The site posed a problem of mixed chemistry. It consisted mostly of loops, in which aromatic and proline side chains lay among acids, bases and exposed backbone. A binder had to cover the nonpolar patches while offering suitable partners to the polar groups beside them.

The target was a putative type VI secretion immunity lipoprotein from the Erwinia periplasm, possibly just one domain of it: MKKSLFLFMVMMLLSGCGLQDYPVFRYQGEVFVPDDNLVCIKSASNDMLTFYTISSTEDDHKTDLAVGRDIKKQYPDTCIRLVLTPGVEYTMLYILNGVKYRVVFDSNGTINRSP

The starting binder was an antibody Fv: VH: EVQLQESGPSLVKPSQTLSLTCSVTGDSITSGYWSWIRKFPGNKLEYMGYINYEGYTFYHPSLKSRISITRDTSKNQHYLQLSSVTTEDTATYYCANRNLPYWGEGTLVTVSA VL: DIVLTQSPATLSVTPGDSVSLSCRASQSVFFELHWYQQKSHESPRLLIKYAKYRASGIPSRFSGSGSGTDFTLSINSVETEDFGMYFCQQTVDDSYTFGGGTKLEIK

Modelled complex:
């Protein structure tokens, strides 16, 4: 593929005509699980969390198990109450300082590489 | 059940390289963080470093010039190498999983002429 | 580096006593502070994770409290099996520093 055509296609997909175009959540996130009913986003203390969703493999990610939209929270106040089932794989998408993160984790707090 | 087992020589001469293996069963080392910790005579614990699920390593600054942590995902093992050892490196060496706080049994390594 | 200072260095007690072990951080570790027990000839055993959450299988006589820079491990009614070393550890930064330990011994 020619460089010019590839760059044009990427720009068309990412920016479009509006400022509300959301690129794929591409940055590797970091979480920890203090208890099987709590998942916390690890970040710098002045980073601003504005969005998150959590879904799981239990229903092929069809529904949000937890969601925060248009929030303003900072570490350490970035823990999310959710009962985590052993053997289930969870994915969190979140926005921290405008940067879009993805993390895959389980009830023990083990982080898997994001696809 | 995650199990970790350290193996390697129990006696190393000064100036040589200490090499240890951690064999992991019950989980894959391609997820989580895999650590080396040592306990000195006198009960002081020192965190040495880790290798994570992406192969990224962190080393304690005091060891940075002498330490290497590597892995072989096909064998589900990770390895510690500590070069230029002295008698001050005599310790019990543990491997551990950060996210599931399981520790190996530990292996005493003595550095002596 | 974040320094963790544990006090007292040695604590001598009679079984049945209740005790508190202190861990003080040189800078805030928020709630990323963990407590380990190590008995003679054994590997360290996680007791309390993230300041206050008991690890699986840990008896309820163990509890943790604190945040920021000041943390406490409490043992309510010490049993003979509880004697040994107790360490705190922080995981806020990648140095994962341990405290110097408190030895809990029989009076």
């Amino acid at each position: 593929m020619k460089k010019s055509l590839f760059l044009f296609m990427v720009m068309m997909l990412l920016s479009g005509c509006g400022l509300q175009d959301y690129p794929v959540f591409r940055y590797q996130g970091e979480v920890f699980v203090p208890d099987d009913n709590l998942v916390c986003i690890k970040s710098a203390s002045n980073d601003m969390l504005t969005f998150y969703t959590i879904s799981s493999t239990e229903d092929d990610h069809k529904t949000d198990l937890a969601v925060g939209r248009d929030i303003k929270k900072q570490y350490p106040d970035t823990c999310i109450r959710l009962v985590l089932t052993p053997g289930v794989e969870y994915t969190m998408l979140y926005i921290l300082n405008g940067v879009k993160y993805r993390v895959v984790f389980d009830s023990n707090g083990t982080i898997n590489r994001s696809p | 059940e995650v199990q970790l087992q350290e193996s390697g020589p129990s006696l190393v001469k000064p100036s040589q390289t200490l090499s240890l293996t951690c064999s992991v069963t019950g989980d894959s080392i391609t997820s989580g963080y895999w650590s080396w910790i040592r306990k000195f005579p006198g009960n002081k614990l020192e965190y040495m470093g880790y290798i994570n699920y992406e192969g990224y390593t962190f080393y304690h600054p005091s060891l940075k010039s002498r330490i290497s942590i590597t892995r072989d995902t096909s064998k589900n093992q990770h390895y510690l190498q500590l070069s230029s050892v002295t008698t001050e490196d005599t310790a019990t060496y543990y491997c551990a999983n950060r996210n599931l706080p399981y520790w190996g049994e530990g292996t005493l390594v003595t550095v002596s002429a | 580096d974040i320094v963790l200072t544990q006090s007292p260095a040695t604590l001598s007690v009679t079984p049945g006593d209740s005790v508190s072990l202190s861990c003080r951080a040189s800078q805030s570790v928020f709630f990323e502070l963990h407590w380990y027990q190590q008995k003679s000839h054994e590997s360290p055993r996680l007791l309390i994770k993230y300041a206050k959450y008991r690890a699986s299988g840990i008896p309820s006589r163990f509890s943790g409290s604190g945040s920021g820079t000041d943390f406490t491990l409490s043992i309510n009614s010490v049993e003979t099996e509880d004697f040994g070393m107790y360490f705190c550890q922080q995981t806020v930064d990648d140095s994962y520093t341990f405290g110097g330990g408190t030895k809990l011994e029989i009076k």

All structures and outcomes here came from a prediction model, not from measurement, and real binding may differ. Binder residues carry H: for the heavy chain or L: for the light chain, target residues have no prefix, and numbering is sequential along each chain.

At the start, which served as the first lead, the light chain covered the target around F32, P34, K42, Y75 and P76. The heavy chain met Q28, E30 and the stretch from N108 to R113.

The first mutant carried L:F30W, and its predicted grip on the target was greatly loosened. In CDR-L1, L:F30 had rested against S45, Y75 and P76. With tryptophan, the model could no longer place the binder reliably, so there were no new contacts to interpret. The larger indole may have fitted poorly where a phenyl ring had lain.

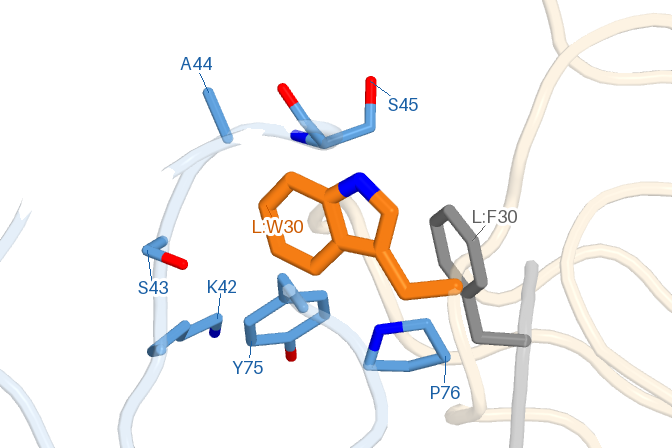
L:F30W is shown near target S45, Y75 and P76, with the old side chain gray, the new one orange and target residues blue. The close-ups each come from a single predicted structure, whose polar contacts are dashed; the discussion ignores those that don't recur across predictions.

For H:E54D, the predicted effect on binding was strongly unfavorable. This CDR-H2 glutamate had formed a salt bridge with R113, and the mutant gave no dependable binding geometry. Aspartate kept the charge but was a methylene shorter, which suggested that reach mattered here.

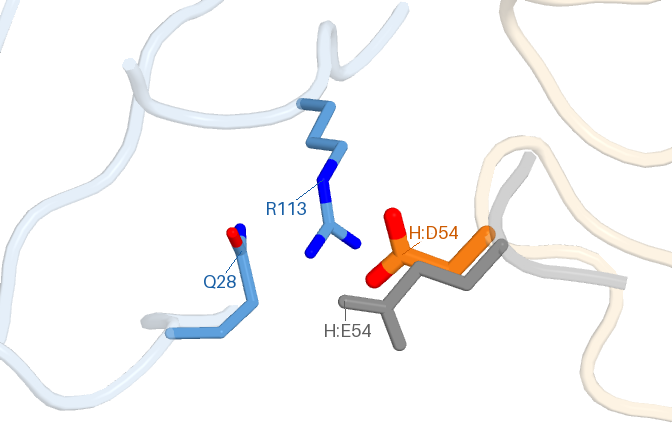
H:E54D is overlaid on the earlier pose beside target Q28 and R113.

My read on L:Y50I was a probable large loss in predicted affinity. The CDR-L2 tyrosine had lain against F32 and P34, while the isoleucine mutant had no clear placement. Aromatic faces pair well with phenylalanine and proline rings, and a branched aliphatic group probably could not cover the same surface.

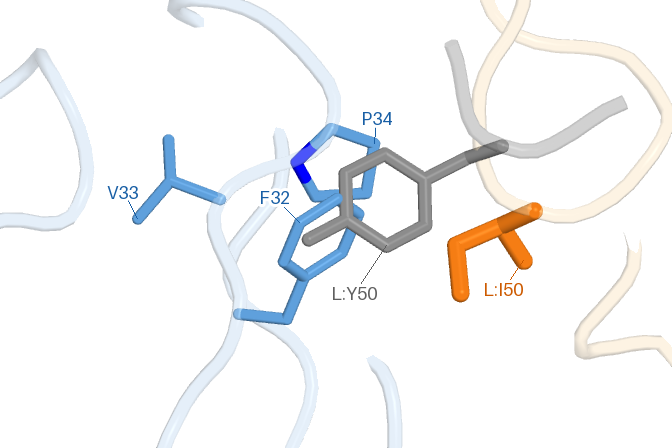
L:Y50I is shown with target F32, V33 and P34.

The verdict on H:G32P was sharply reduced binding in the model. This CDR-H1 glycine had made a backbone-to-backbone hydrogen bond with I111. Proline lacks an amide hydrogen and restricts the backbone, and either property could have disturbed that pairing. The predicted complex was too uncertain to tell which.

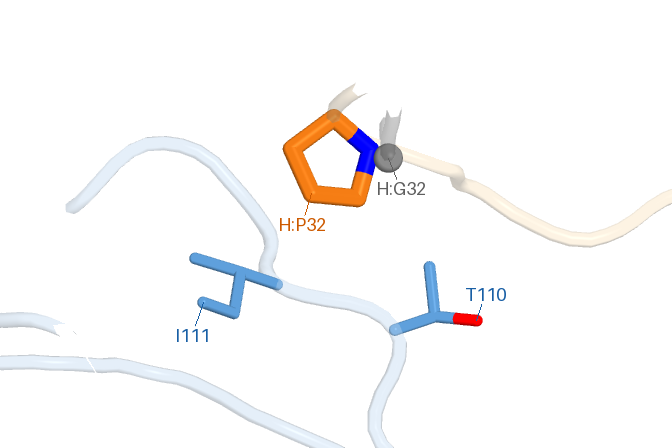
H:G32P is overlaid on the earlier pose next to target T110 and I111.

The binder was next altered by H:S31E, L:F31L and L:Y50H together, and its modelled hold became much weaker. H:S31 had only grazed T110, I111 and N112, whereas L:F31 had nestled among F32, C40, P76 and C79. Shrinking both that ring and L:Y50 may have uncovered the nonpolar patch around F32, but with no reliable structure, no single change could be blamed.

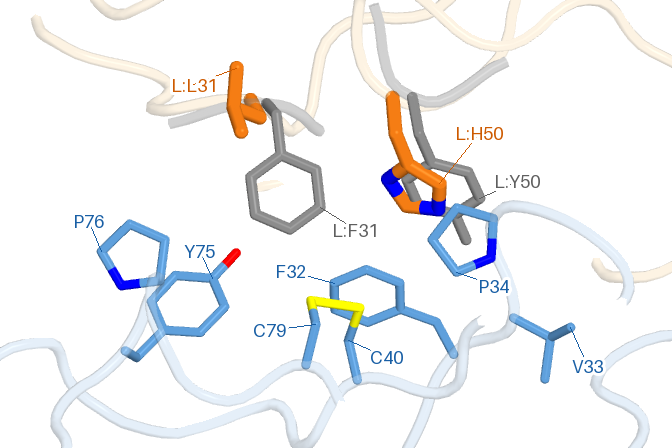
L:F31L and L:Y50H are overlaid on the earlier pose near target F32, P34, C40, P76 and C79.

The computed effect of H:L100E on binding was highly unfavorable. The CDR-H3 leucine had leaned on N108, and the glutamate mutant found no settled position on the target. A likely cost was bringing a carboxylate into a partly sheltered spot that had suited a nonpolar group.

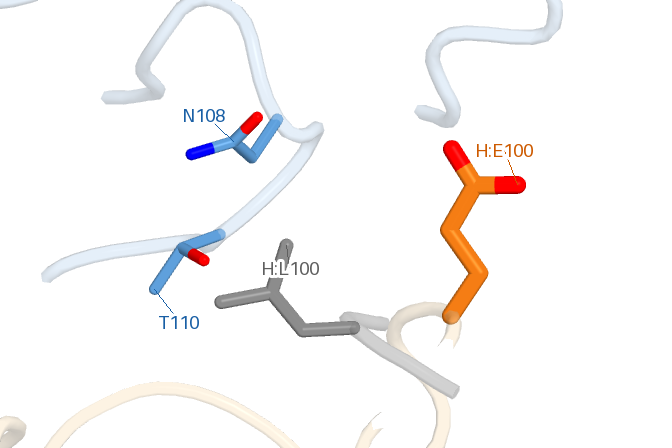
H:L100E is overlaid on the earlier pose beside target N108 and T110.

I read the combination of H:S31K, L:K49H and L:Y50P as a likely steep drop in predicted affinity. H:S31 had been peripheral, and the framework residue L:K49 had only brushed P34. Proline removed the L:Y50 ring from F32 and P34 and constrained the loop, making it a plausible culprit. The changes were not separated, however, and the model offered no trustworthy arrangement.

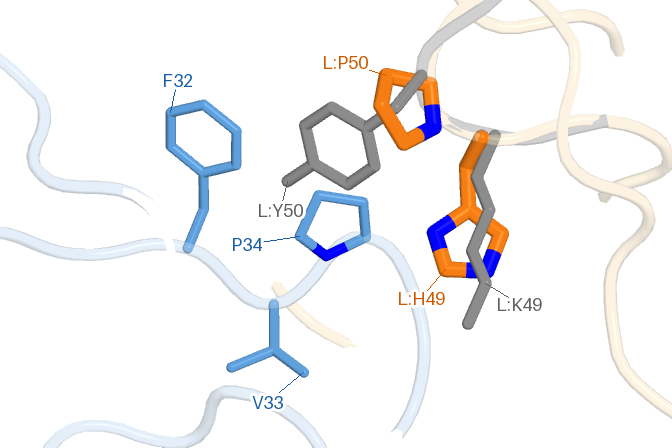
L:Y50P and L:K49H are overlaid on the earlier pose near target F32, V33 and P34.

For L:E32K, the verdict was greatly reduced predicted binding. The CDR-L1 glutamate had formed a salt bridge with K42 and a hydrogen bond with Y75, while lying against F32 and K42. The mutant could not be positioned with confidence, probably because it lost the carboxylate and put a positive charge opposite K42.

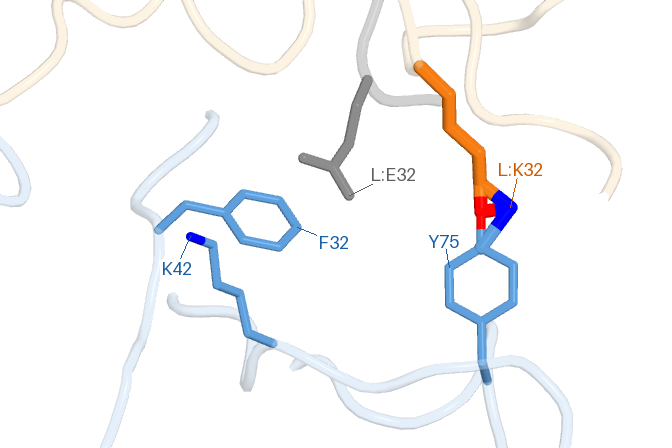
L:E32K is shown with target F32, K42 and Y75.

Another mutant altered CDR-L3 with L:T91S, L:V92K and L:D94S, and its predicted grip was tightened. L:S91 and L:K92 hydrogen-bonded to K42 through their backbone, just as their predecessors had, and position L:94 made no consistent target contact before or after. These contacts did not explain the gain, and no change could be credited alone. This mutant became the current lead, with all three changes carried forward.

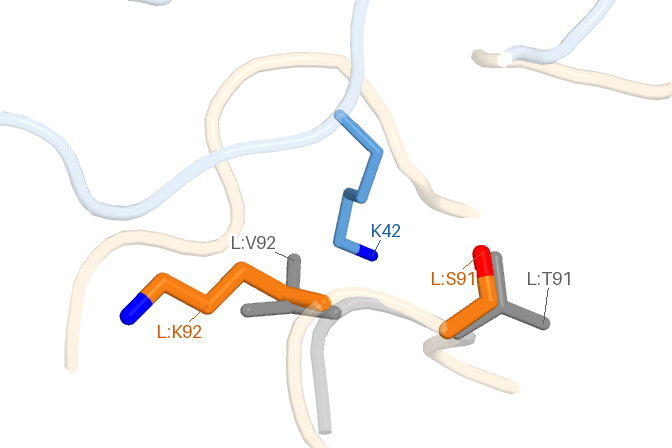
L:T91S and L:V92K are shown beside target K42.

Against that lead, H:G32S, H:L100Q and L:Y50V together had a very unfavorable predicted effect, leaving the binding mode unresolved. They added a side chain at the backbone pairing with I111, made the contact with N108 polar, and took the ring away from F32 and P34. Each position had already been sensitive to a lone change, so any of them might have contributed.

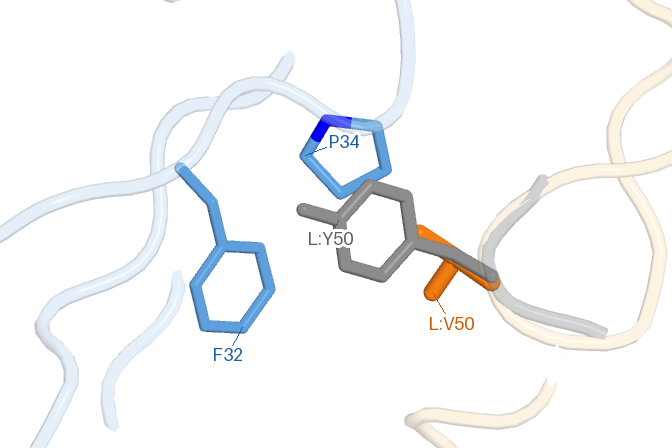
L:Y50V is overlaid on the earlier pose next to target F32 and P34.

My read on L:E32G, L:Y53F and L:K92V was probably a major loss of modelled affinity. Glycine removed the acid serving K42 and Y75, phenylalanine removed the hydroxyl from a ring that had met P34 and D35, and valine restored the starting residue at L:92. I suspected the missing acid most, though the combined changes and an ill-defined complex left that open.

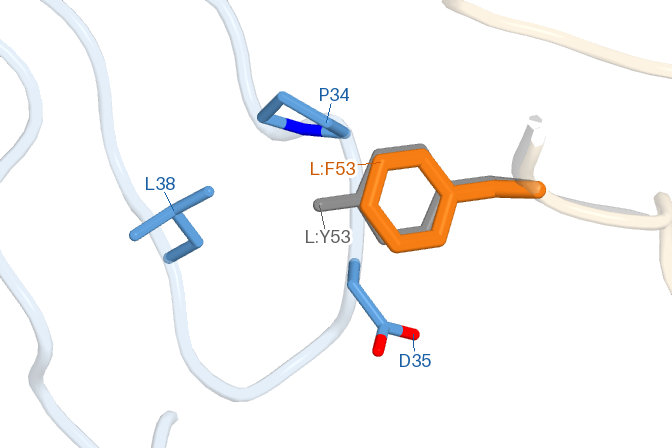
L:Y53F is overlaid on the earlier pose near target P34, D35 and L38.

The verdict on L:E32M was far weaker computed binding, without a credible placement. Methionine was similar in length to glutamate and could in principle still lie against F32, but it could not replace the salt bridge to K42 and was a poor partner for the Y75 hydroxyl. Taken with the lysine and glycine mutants, this pointed to a need for the carboxylate itself.

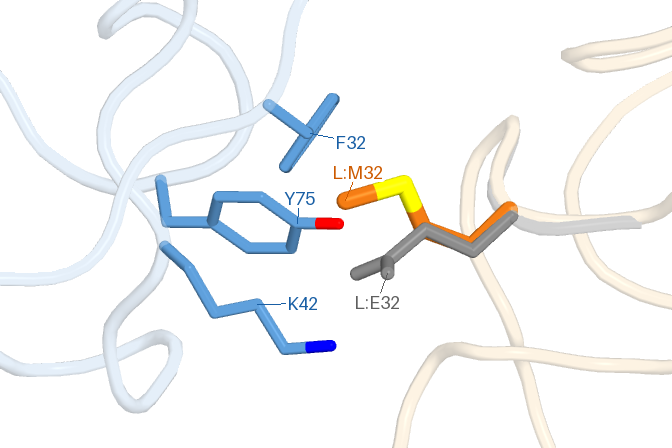
L:E32M is overlaid on the earlier pose with target F32, K42 and Y75.

The current lead was then altered by L:F31L, L:Y50F and L:Y53G, which loosened its predicted grip. L:F31 had contacted F32 and P76 in the lead, but leucine met P34 instead. L:F50 kept the contacts with F32 and P34, while L:G53 lost D35 and scarcely reached P34.

The binder also shifted on the target. L:F30 gained F32 and C79, and L:K92 gained Y75, but H:G32 lost its hydrogen bond to I111, and H:Y53 lost both a hydrogen bond to Q28 and its contact with I111. Trimming the light-chain side chains apparently let the Fv resettle at the heavy chain's expense, so the lead was kept.

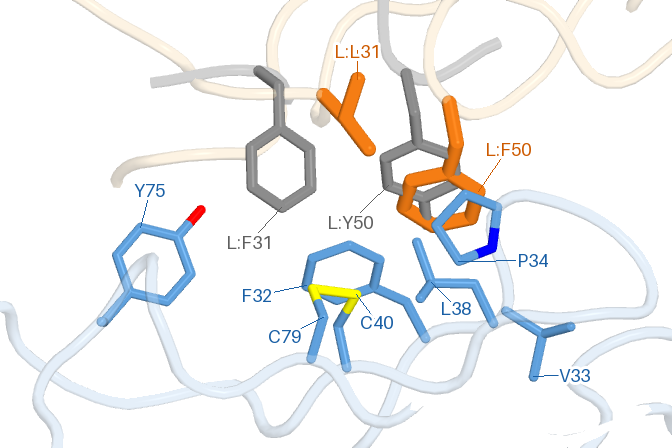
L:F31L and L:Y50F are shown among target F32, P34, C40, Y75 and C79.

The predicted effect of H:S31R on binding was favorable. In the current lead, the serine had hydrogen-bonded to N112. Arginine kept a hydrogen bond there, lay along T110 and N112, and added a salt bridge to D106. Elsewhere, H:Y33 gained a hydrogen bond to E30, and H:E54 came to rest against R113. Arginine's length and positive tip probably let it reach an acid that serine could not. The earlier lysine at this position had come with other changes, so it did not show whether charge alone would suffice. H:S31R was carried forward in the current lead.

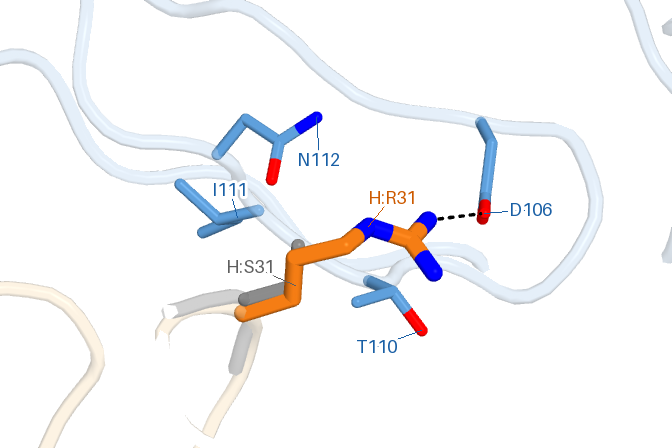
H:S31R is shown with target D106, T110, I111 and N112.

I read H:R31Q, L:Y50W and L:Y53N together as probably a large loss in predicted affinity. Glutamine gave up the charge that had paired with D106, tryptophan enlarged the ring against F32 and P34, and asparagine removed the ring beside P34 and D35. The model found no convincing geometry, and the loss could not be divided among the changes.

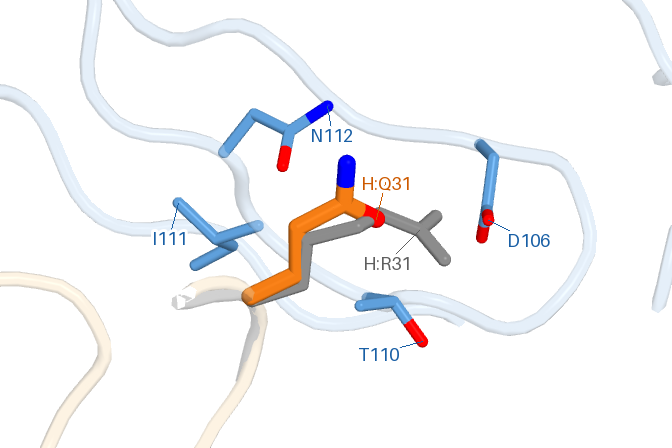
H:R31Q is overlaid on the earlier pose near target D106, T110, I111 and N112.

The best design overall combined H:S31R, L:T91S, L:V92K and L:D94S. It was predicted to bind far better than the start, although its modelled interface was only moderately certain.

Its sequence was: VH: EVQLQESGPSLVKPSQTLSLTCSVTGDSITRGYWSWIRKFPGNKLEYMGYINYEGYTFYHPSLKSRISITRDTSKNQHYLQLSSVTTEDTATYYCANRNLPYWGEGTLVTVSA VL: DIVLTQSPATLSVTPGDSVSLSCRASQSVFFELHWYQQKSHESPRLLIKYAKYRASGIPSRFSGSGSGTDFTLSINSVETEDFGMYFCQQSKDSSYTFGGGTKLEIK

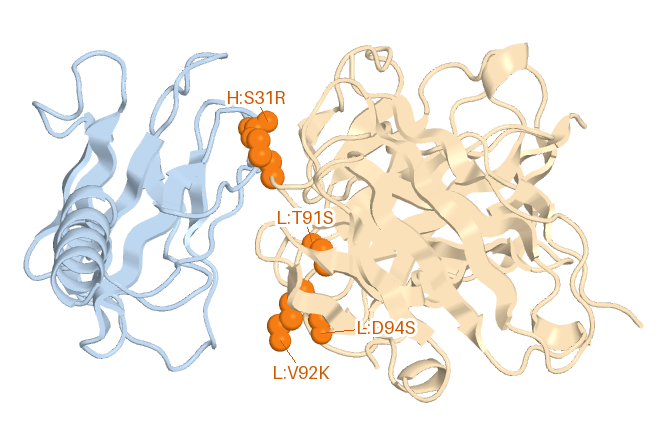
The whole final complex is shown with the target pale blue, the binder pale orange and side chains that differ from the start as orange spheres.

On the light chain, the predictions favored aromatic cover around an acid. L:E32 supplied the carboxylate for K42 and Y75, with phenylalanines at L:30 and L:31 against the patch formed by F32, C40, Y75, P76 and C79. Tyrosines at L:50 and L:53 covered P34 and its neighbors, though the case for L:F31 and L:Y53 rested on combined changes. L:91 and L:92 held K42 through backbone and accepted different side chains.

On the heavy chain, the predictions favored arginine at H:31 for D106, glycine at H:32 for the backbone of I111, glutamate at H:54 beside R113, and leucine at H:100 against N108. H:Y33 and H:R98 paired with E30, H:Y53 lay against Q28 and I111 through R113, and H:N99 hydrogen-bonded to the G109 backbone, but none of these four was varied. The predictions argued against removing the L:32 acid, enlarging L:F30, replacing the L:50 ring with an aliphatic group, shortening H:E54, or putting proline at H:32 or an acid at H:100.